Side-chain edits in an antibody against the toxin ParE1/3/4

The starting design is an antibody Fv modelled against toxin ParE1/3/4 from Hyphomicrobiales, with its loops spread over a helix and the neighbouring strands of the target.

Target: MPVKIVWTQAARSGLKKIYKDIAREQPLAADRYAARLRGKILLLVDQPRLGQRHEDISPAARMLVEAPYVVLYETQPNTDDGPIDVIEIVHVVDGRRDLRALY

Starting design: VH: QVQLVQSGAEVKKPGASVKVSCKASGYTSLLIDINWVRQATGQGLEWMGWMALFNGFTGYAQKFQGRVTMTRNTSISTAYMELSSLRSEDTAVYYCARIRPSASKFASDGSYVWGQGTTVTVSS VL: QSVLTQPPSVSAAPGQKVTISCSGSSSNIGDFDVYWYQQLPGTAPKLLIYSDSYRASGIPDRFSGSKSGTSATLGITGLQTGDEADYYCGTEDDSSDNSVVFGGGTKLTVL

Predicted complex (target, then binder):
């Protein structure tokens, strides 16, 4: 069965903010970055564990990087092998600015 | 099991500010969004805004823009909502809640937990 | 004025069934998961239904949820006096910066 990708309120707001920040200066670049981010996230349908675990953030957290941006997501079930039913995109952030506040 | 435990009732005069706390008890992740919702006596639920505990990013309802500030202290897993320039119309029960738009059939009920509520009374 | 429209009240006798409607738009119910909450007097809201139709843990199967287009429905069968409460639908709304919106609530009376 295909993996279901769902988005939190924070993740949707994060992507929207990134898009708006880029689009103020370069609208075409904003479109390309948004497309690359969405394309990277869609890889999770076939490779749900592609993002490295970051248990320092939470037990189920994984991080997928499309530099300089970072996608924080979780899988359900939270396992190292076997089928995954759901991927939840929890945050989409600028890795240079927003991750420093966490650490 | 995750719980949201809120600070106690407050009585305030018009023009003052109130700061309500919301501690995520039993929680081991910073990947949550805390929503604040209020309810005046006999009225419906009114969404005030959300804050990501992870990085403090917020989104405020337009009605409260300029009067509400949401913050956090990650070392004690606590979110705060501060409402300034209080009026009698701000008398309500204030809830913090985890609201996640998940379609997962495996999502825990802890994903949709509400705090017990904090009564704020604004009177002279 | 609530973004989502619910009837202000419904009533029925014990053992009967009711439905509670929640009408929205393509920017909310049409695009996002719908949740239903029960609020007993003096208590915080309690989750009944999430993701349009899934029952929360411990919720009996006489509670059901569904969605069609921009409308959602809560169904309650086998009404009991303990079901007297306010019922709220809620969802996200993309038209106002990814806010959360609630219906105005429906008071259920069991007569």
């Amino acid at each position: 069965m295909p993996v279901k990708i769902v988005w939190t309120q924070a993740a949707r707001s994060g992507l929207k903010k990134i898009y708006k920040d880029i689009a103020r200066e370069q609208p075409l670049a904003a479109d390309r970055y948004a497309a690359r981010l969405r394309g990277k996230i869609l890889l999770l349908v076939d490779q749900p564990r592609l993002g490295q675990r970051h248990e320092d953030i939470s037990p189920a957290a994984r991080m997928l990087v499309e530099a300089p941006y970072v996608v924080l997501y979780e899988t359900q079930p939270n396992t190292d092998d076997g089928p995954i039913d759901v991927i939840e995109i929890v945050h989409v952030v600028d890795g240079r600015r927003d991750l420093r506040a966490l650490y | 099991q995750v719980q949201l435990v809120q600070s106690g009732a407050e009585v305030k005069k018009p023009g003052a500010s109130v700061k309500v706390s919301c501690k995520a008890s039993g929680y081991t992740s910073l990947l949550i969004d805390i929503n604040w919702v209020r309810q005046a006596t006999g009225q419906g639920l009114e969404w005030m805004g959300w804050m990501a505990l992870f990085n403090g990013f917020t989104g405020y309802a337009q009605k409260f823009q300029g009067r509400v500030t949401m913050t956090r202290n990650t070392s004690i897993s606590t979110a705060y909502m501060e409402l300034s320039s209080l009026r009698s119309e701000d008398t309500a029960v204030y809830y913090c809640a985890r609201i996640r738009p998940s379609a997962s059939k495996f999502a825990s009920d802890g994903s949709y937990v509400w705090g017990q509520g904090t009564t704020v009374t604004v009177s002279s | 004025q609530s973004v989502l429209t619910q009837p202000p009240s419904v009533s029925a006798a014990p053992g009967q069934k009711v439905t509670i409607s929640c009408s929205g738009s393509s920017s909310n119910i049409g695009d996002f998961d719908v949740y239903w909450y029960q609020q007993l007097p003096g208590t915080a809201p309690k989750l009944l239904i999430y993701s349009d139709s899934y029952r929360a843990s411990g919720i009996p199967d006489r509670f059901s949820g569904s969605k069609s287009g921009t409308s959602a429905t809560l169904g309650i069968t086998g009404l009991q006096t303990g079901d007297e409460a306010d019922y709220y639908c809620g969802t996200e709304d993309d038209s106002s910066d990814n806010s959360v919106v609630f219906g105005g609530g429906t008071k259920l009376t069991v007569l």

Binder residues carry H: or L: for the heavy or light chain, target residues have no prefix, and numbering is sequential along each chain. H:L31 and H:F54 cover a largely hydrophobic patch that includes I57, L72 and V90, while H:W50 lies against the helix. H:R100 pairs with E88, and acidic light-chain residues meet R12 and K16.

All structures and binding effects here are computed estimates that await experimental confirmation. Each trial edits the reference, the best design so far, and is compared with it.

Trial 1 makes H:L30K, H:D33N and L:F32V. H:L30 has no stable contact, H:D33 hydrogen-bonds to the A10 backbone, and L:F32 rests on R12. The variant wins on predicted affinity and becomes the reference. H:K30 lies against I57, bonds to it backbone to backbone, and hydrogen-bonds to the L102 backbone. These gains may outweigh the contacts that fade at the other two sites, though no edit is tested alone.

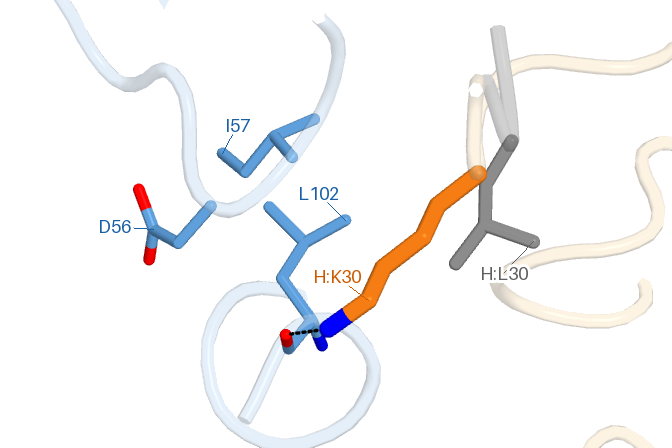
H:L30K near D56, I57 and L102, with the old side chain gray, the new one orange and target residues blue. The close-ups each come from a single predicted structure, whose polar contacts are dashed; only those that persist from model to model count as bonds in the text.

Trial 2 combines H:S29V, H:K30Y and H:A107L. H:S29 grazes the I57–P59 loop, H:K30 holds I57 and L102, and H:A107 has no lasting contact. In a word, predicted binding is worse. H:V29 loses touch, H:Y30 only brushes I57 and H91, and H:L107 just reaches E88. Losing the hydrogen bonds of H:K30 is a plausible cause.

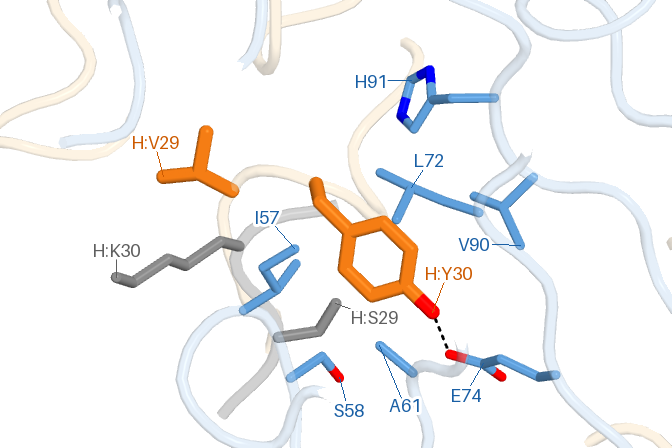
H:K30Y and H:S29V, with target residues including I57, S58 and H91.

Trial 3 pairs H:K30Y with H:L31Y. Both original residues touch I57, with H:K30 also reaching L102 and H:L31 reaching V90. The prediction classes this mutant as strongly affinity-reducing. No reliable bound pose emerges, so crowding by the adjacent rings is only a conjecture.

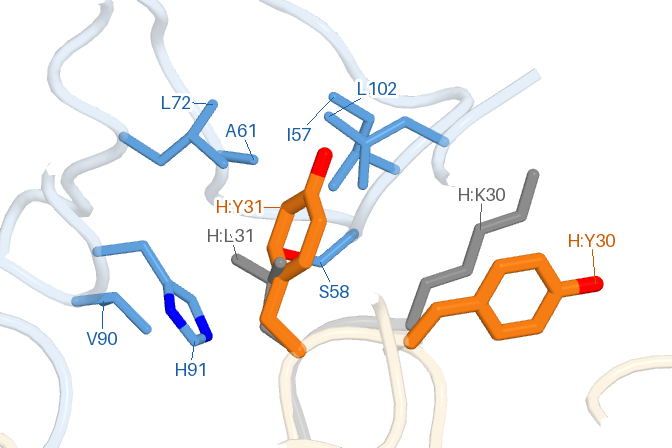
H:L31Y and H:K30Y laid onto the earlier design's pose, near I57, V90 and L102.

Trial 4 makes H:W50Y, L:E92W and L:D97W. H:W50 covers Q9, A10 and S13, L:E92 touches Q9, and L:D97 forms a salt bridge with K16. With these edits, predicted binding goes down sharply. The variant cannot be placed with confidence. It gives up a charge partner and changes the bulk along the helix, and either could matter.

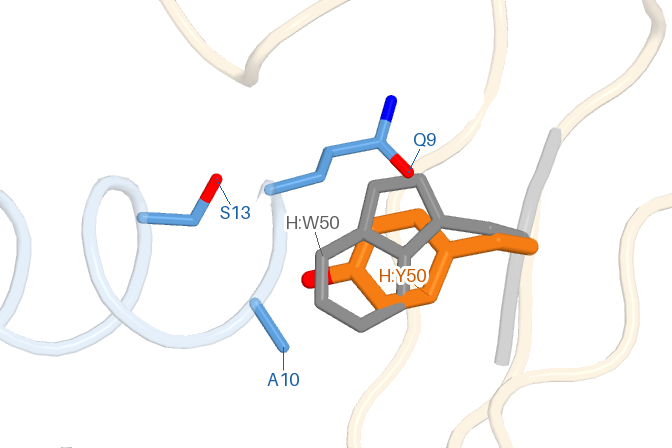
H:W50Y laid onto the earlier design's pose, beside Q9, A10 and S13.

Trial 5 makes H:F57Y and L:E92K. H:F57 lies on S13 and K17, and L:E92 on Q9. Recognition of the target is predicted to be far poorer. There is no dependable pose to explain why, although a lysine might be unwelcome near the positive R12.

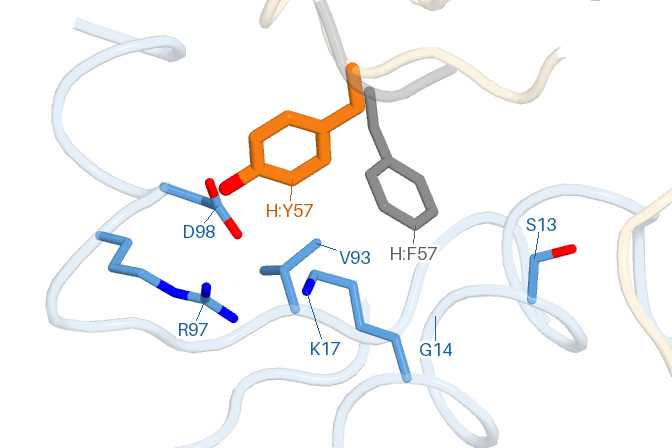
H:F57Y laid onto the earlier design's pose, near S13, G14 and K17.

Trial 6 makes H:K105N and L:V100S. H:K105 has no regular partner, and L:V100 grazes Q9. Against the reference, the variant roughly ties on predicted affinity and is not kept. H:N105 brushes Q76, and L:S100 hydrogen-bonds to Q9. The new bond may do little more than replace one to water.

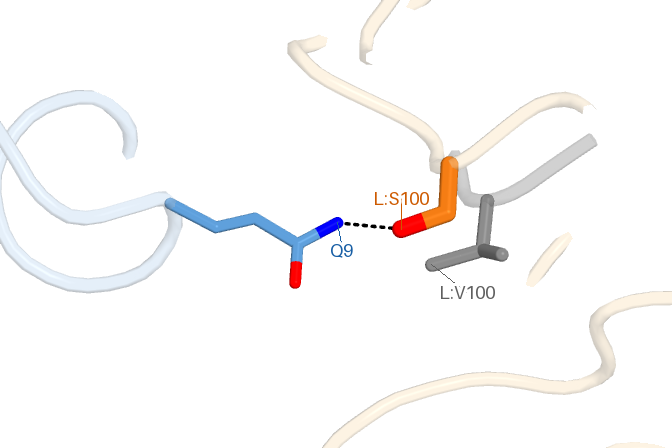
L:V100S beside Q9.

Trial 7 makes L:E92N alone, replacing a glutamate that rests against Q9. Put briefly, predicted binding is far better, and the variant becomes the reference. L:N92 only skims Q9, but H:S29, H:F54 and H:F57 gain packing against S58, L72 and G14, respectively. The local contact does not explain the gain. Perhaps removing a charge that is costly to bury lets the whole interface settle.

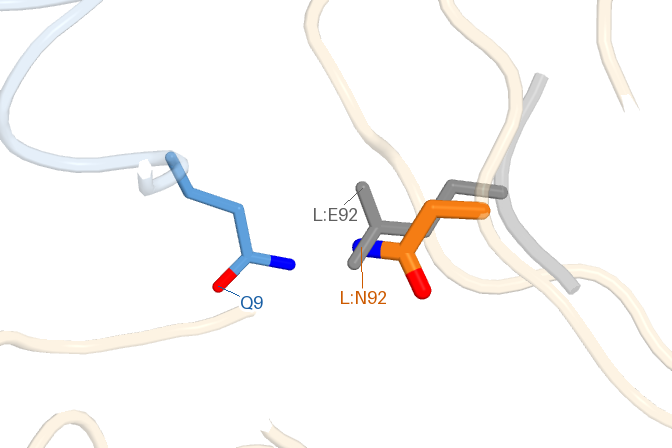
L:E92N beside Q9, with the old binder laid onto the new pose.

Trial 8 combines H:S29N, H:F54I and H:S104K. H:S29 hydrogen-bonds to S58, H:F54 sits against L72, H91 and L102, and H:S104 contacts Q76 and D85. The computed classification is strongly affinity-reducing. No trustworthy pose results. Isoleucine may cover the patch less well than a flat ring, but either serine edit could also be responsible.

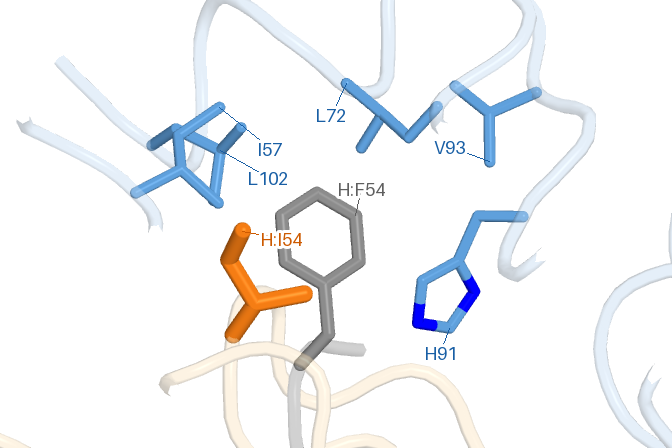
H:F54I, with target residues including L72, H91 and L102.

Trial 9 makes H:R100N and H:S104R. H:R100 forms salt bridges with E74 and E88, while H:S104 touches D85 and bonds to Q76 through its backbone. If both edits are made, expected binding falls steeply. Neither new residue keeps a stable contact, which suggests that an arginine further along the loop cannot stand in for the one facing the glutamates.

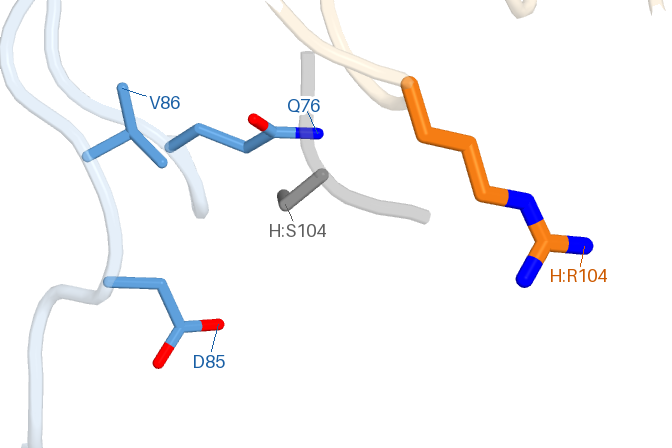
H:S104R with Q76, D85 and V86.

Trial 10 makes H:F106Y and L:N92F. H:F106 lies against P77 and D85, and L:N92 skims Q9. Modelled recognition of the target is better, and this variant becomes the reference. H:Y106 only grazes D85, whereas L:F92 settles against Q9 and L:N98 gains a hydrogen bond to R12. Uncharged packing at Q9 is a plausible source of the gain, but the edits are not tested separately.

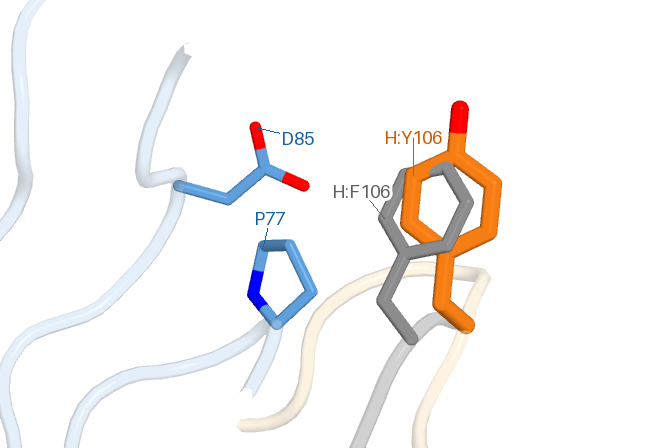
H:F106Y beside P77 and D85.

Trial 11 makes H:N33F, L:F92R and L:D94E. H:N33 lightly touches T8 through A10 and H91, L:F92 covers Q9, and L:D94 brushes R12. The variant loses heavily on predicted affinity. Its pose is uncertain. A penalty for charge at L:92 would fit trials 5 and 7, though the other edits may contribute.

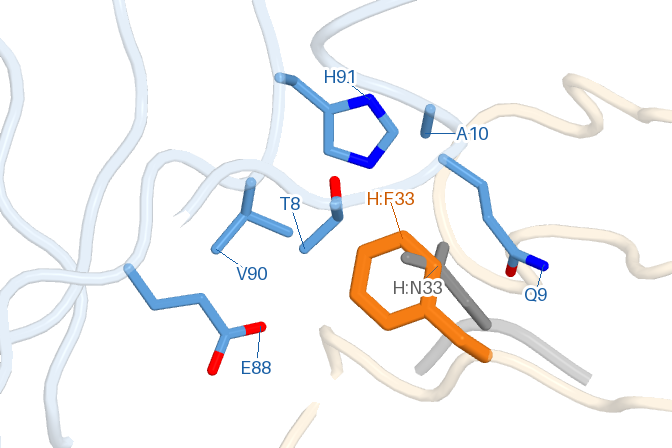
H:N33F laid onto the earlier design's pose, near T8, Q9, A10 and H91.

Trial 12 pairs H:N33F with H:W50H. H:N33 sits loosely by the helix and H91, and H:W50 spans Q9, A10 and S13. In short, predicted binding is far worse. H:F33 presses against A10 and H91, H:H50 falls short of S13, and contacts with S58 and P59 are lost. Reduced helix coverage, a shift forced by the new phenylalanine, or both may be responsible.

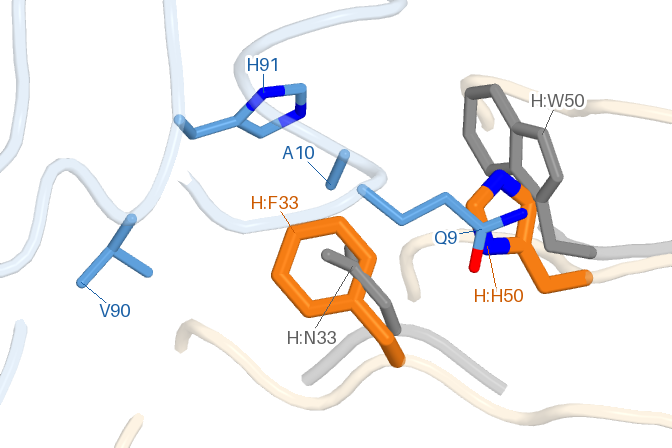
H:W50H and H:N33F near Q9, A10, V90 and H91, with the old binder laid onto the new pose.

Trial 13 makes H:R100Y and H:S104W, replacing the arginine paired with E74 and E88 and the serine against Q76 and D85. The mutant is predicted to be strongly affinity-reducing. H:Y100 rests on T8, H:W104 finds no steady partner, and the loop loses packing against V6. Aromatic bulk appears to be a poor substitute for the salt bridges.

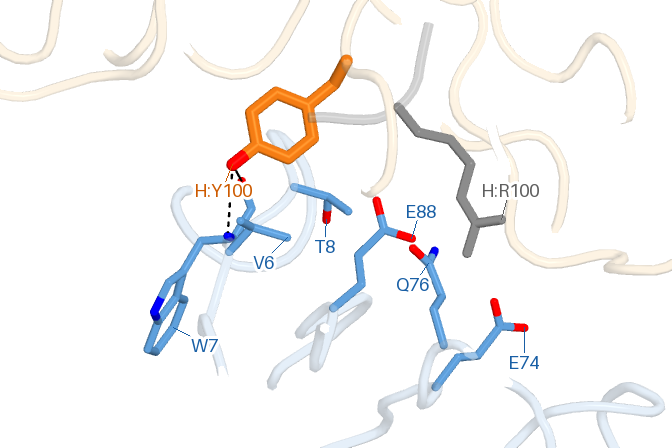
H:R100Y, with target residues including T8, E74 and E88.

Trial 14 makes L:N98G. The asparagine lies against Q9 and R12, hydrogen-bonds to R12 and the W7 backbone, and bonds to Q9 through its own backbone. With this edit, predicted binding stays about level, and the reference stands. L:G98 retains only the backbone bond, so the side chain seems to add little net stability.

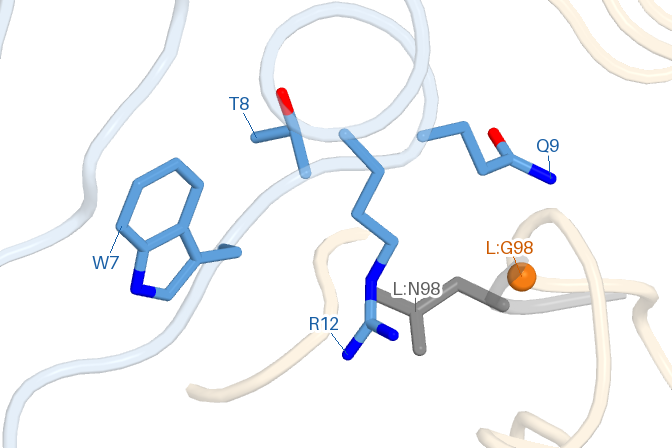
L:N98G with W7, T8, Q9 and R12.

Trial 15 makes H:R100S alone, changing the partner of E74 and E88. Predicted recognition of the target is far poorer. H:S100 hydrogen-bonds to E88, but the salt bridges disappear, as do the backbone bonds from H:S102 and H:S104 to Q76. This trial isolates the arginine, which probably both matches the acidic patch and positions its loop.

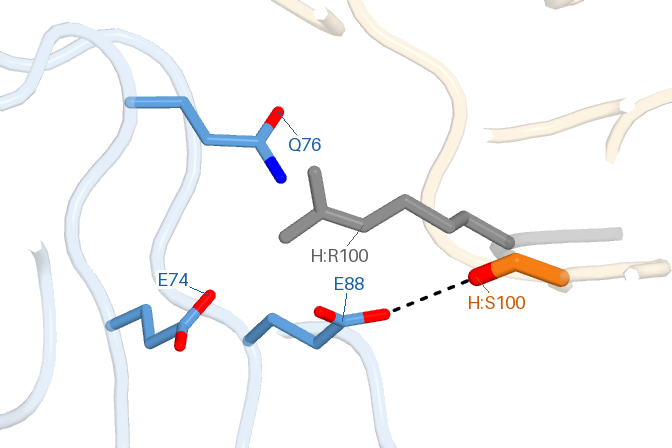
H:R100S with E74, Q76 and E88.

Trial 16 combines H:S29T, H:L31G and L:D97E. H:S29 bonds to S58, H:L31 nestles among I57, S58, E74 and V90, and L:D97 pairs with K16. Against the reference, the variant loses by a wide margin on computed affinity. No reliable pose is found. Removing the leucine side chain is the most drastic change, making it a likely but unproven cause.

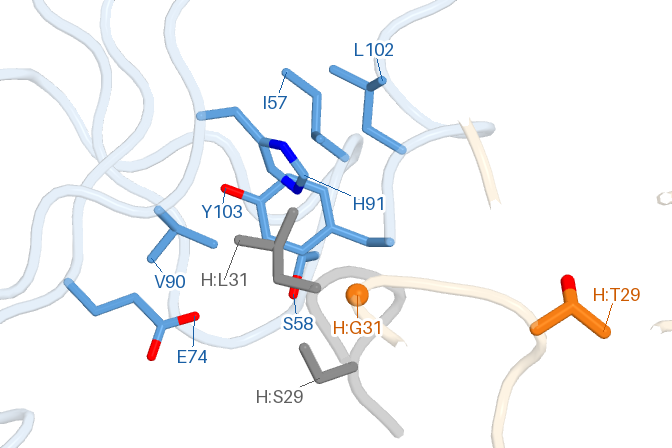
H:L31G and H:S29T, with target residues including I57, S58, E74 and V90.

Trial 17 makes H:S29R, H:A52L and H:S102G. H:S29 bonds to S58, H:A52 grazes A10 and H91, and H:S102 contacts V6 and Q76. The one-word verdict on predicted binding is worse. H:R29 touches P59 and forms a salt bridge with E74, and H:L52 fits against A10 and H91. However, H:G102 makes only faint contact and H:K30 lets go of I57, losses that may outweigh those gains.

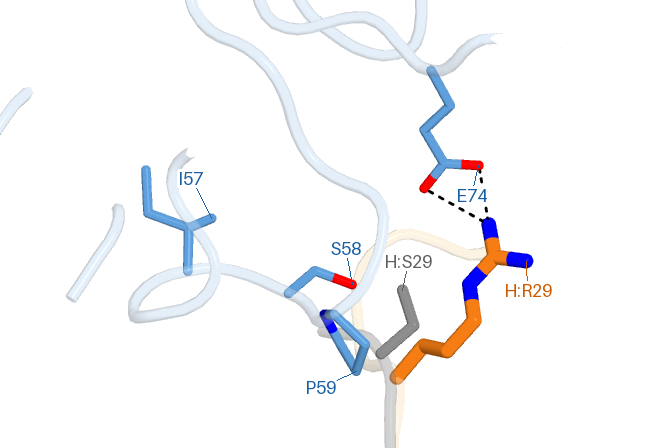
H:S29R with I57, S58, P59 and E74.

Trial 18 makes L:N98D, replacing the asparagine that contacts W7, Q9 and R12. The prediction classes this mutant as roughly affinity-neutral, and it is not kept. L:D98 preserves the packing and the backbone bond to Q9, loses the bond to W7, and forms a salt bridge with R12. Together with trial 14, this suggests a position tolerant of side-chain change.

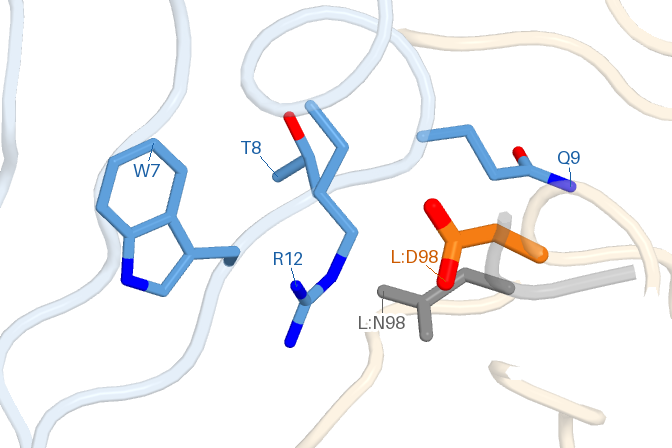
L:N98D with W7, T8, Q9 and R12.

The best design of the series is the reference from trial 10, which differs from the start by H:L30K, H:D33N, H:F106Y, L:F32V and L:E92F. It is predicted to bind far better than the starting design, and its interface is modelled with confidence.

Final design: VH: QVQLVQSGAEVKKPGASVKVSCKASGYTSKLININWVRQATGQGLEWMGWMALFNGFTGYAQKFQGRVTMTRNTSISTAYMELSSLRSEDTAVYYCARIRPSASKYASDGSYVWGQGTTVTVSS VL: QSVLTQPPSVSAAPGQKVTISCSGSSSNIGDVDVYWYQQLPGTAPKLLIYSDSYRASGIPDRFSGSKSGTSATLGITGLQTGDEADYYCGTFDDSSDNSVVFGGGTKLTVL

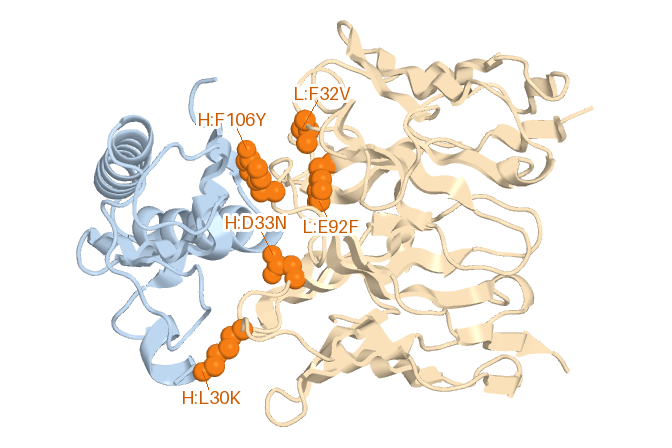
The whole final complex, with the target pale blue, the binder pale orange and side chains that differ from the start as orange spheres.

Against this target, the predictions most clearly favor arginine at H:100, facing E74 and E88, and an uncharged residue at L:92, beside Q9. Asparagine there far outranks glutamate, and the best design carries phenylalanine, while tryptophan, lysine and arginine appear only in combinations that fare much worse.

On the less direct evidence of combined edits, they favor serine at H:29, lysine at H:30 and leucine at H:31 around I57 and S58. They also favor phenylalanine at H:54 over L72, H91 and L102, tryptophan at H:50 against the helix, small serines at H:102 and H:104 by Q76, and aspartate at L:97 opposite K16. L:98 accepts asparagine, glycine or aspartate about equally. The changes to avoid are loss of H:R100 and, more tentatively, charge at L:92, bulky replacements at H:29 through H:31, H:33 or H:104, and smaller side chains at H:31, H:50 or H:54.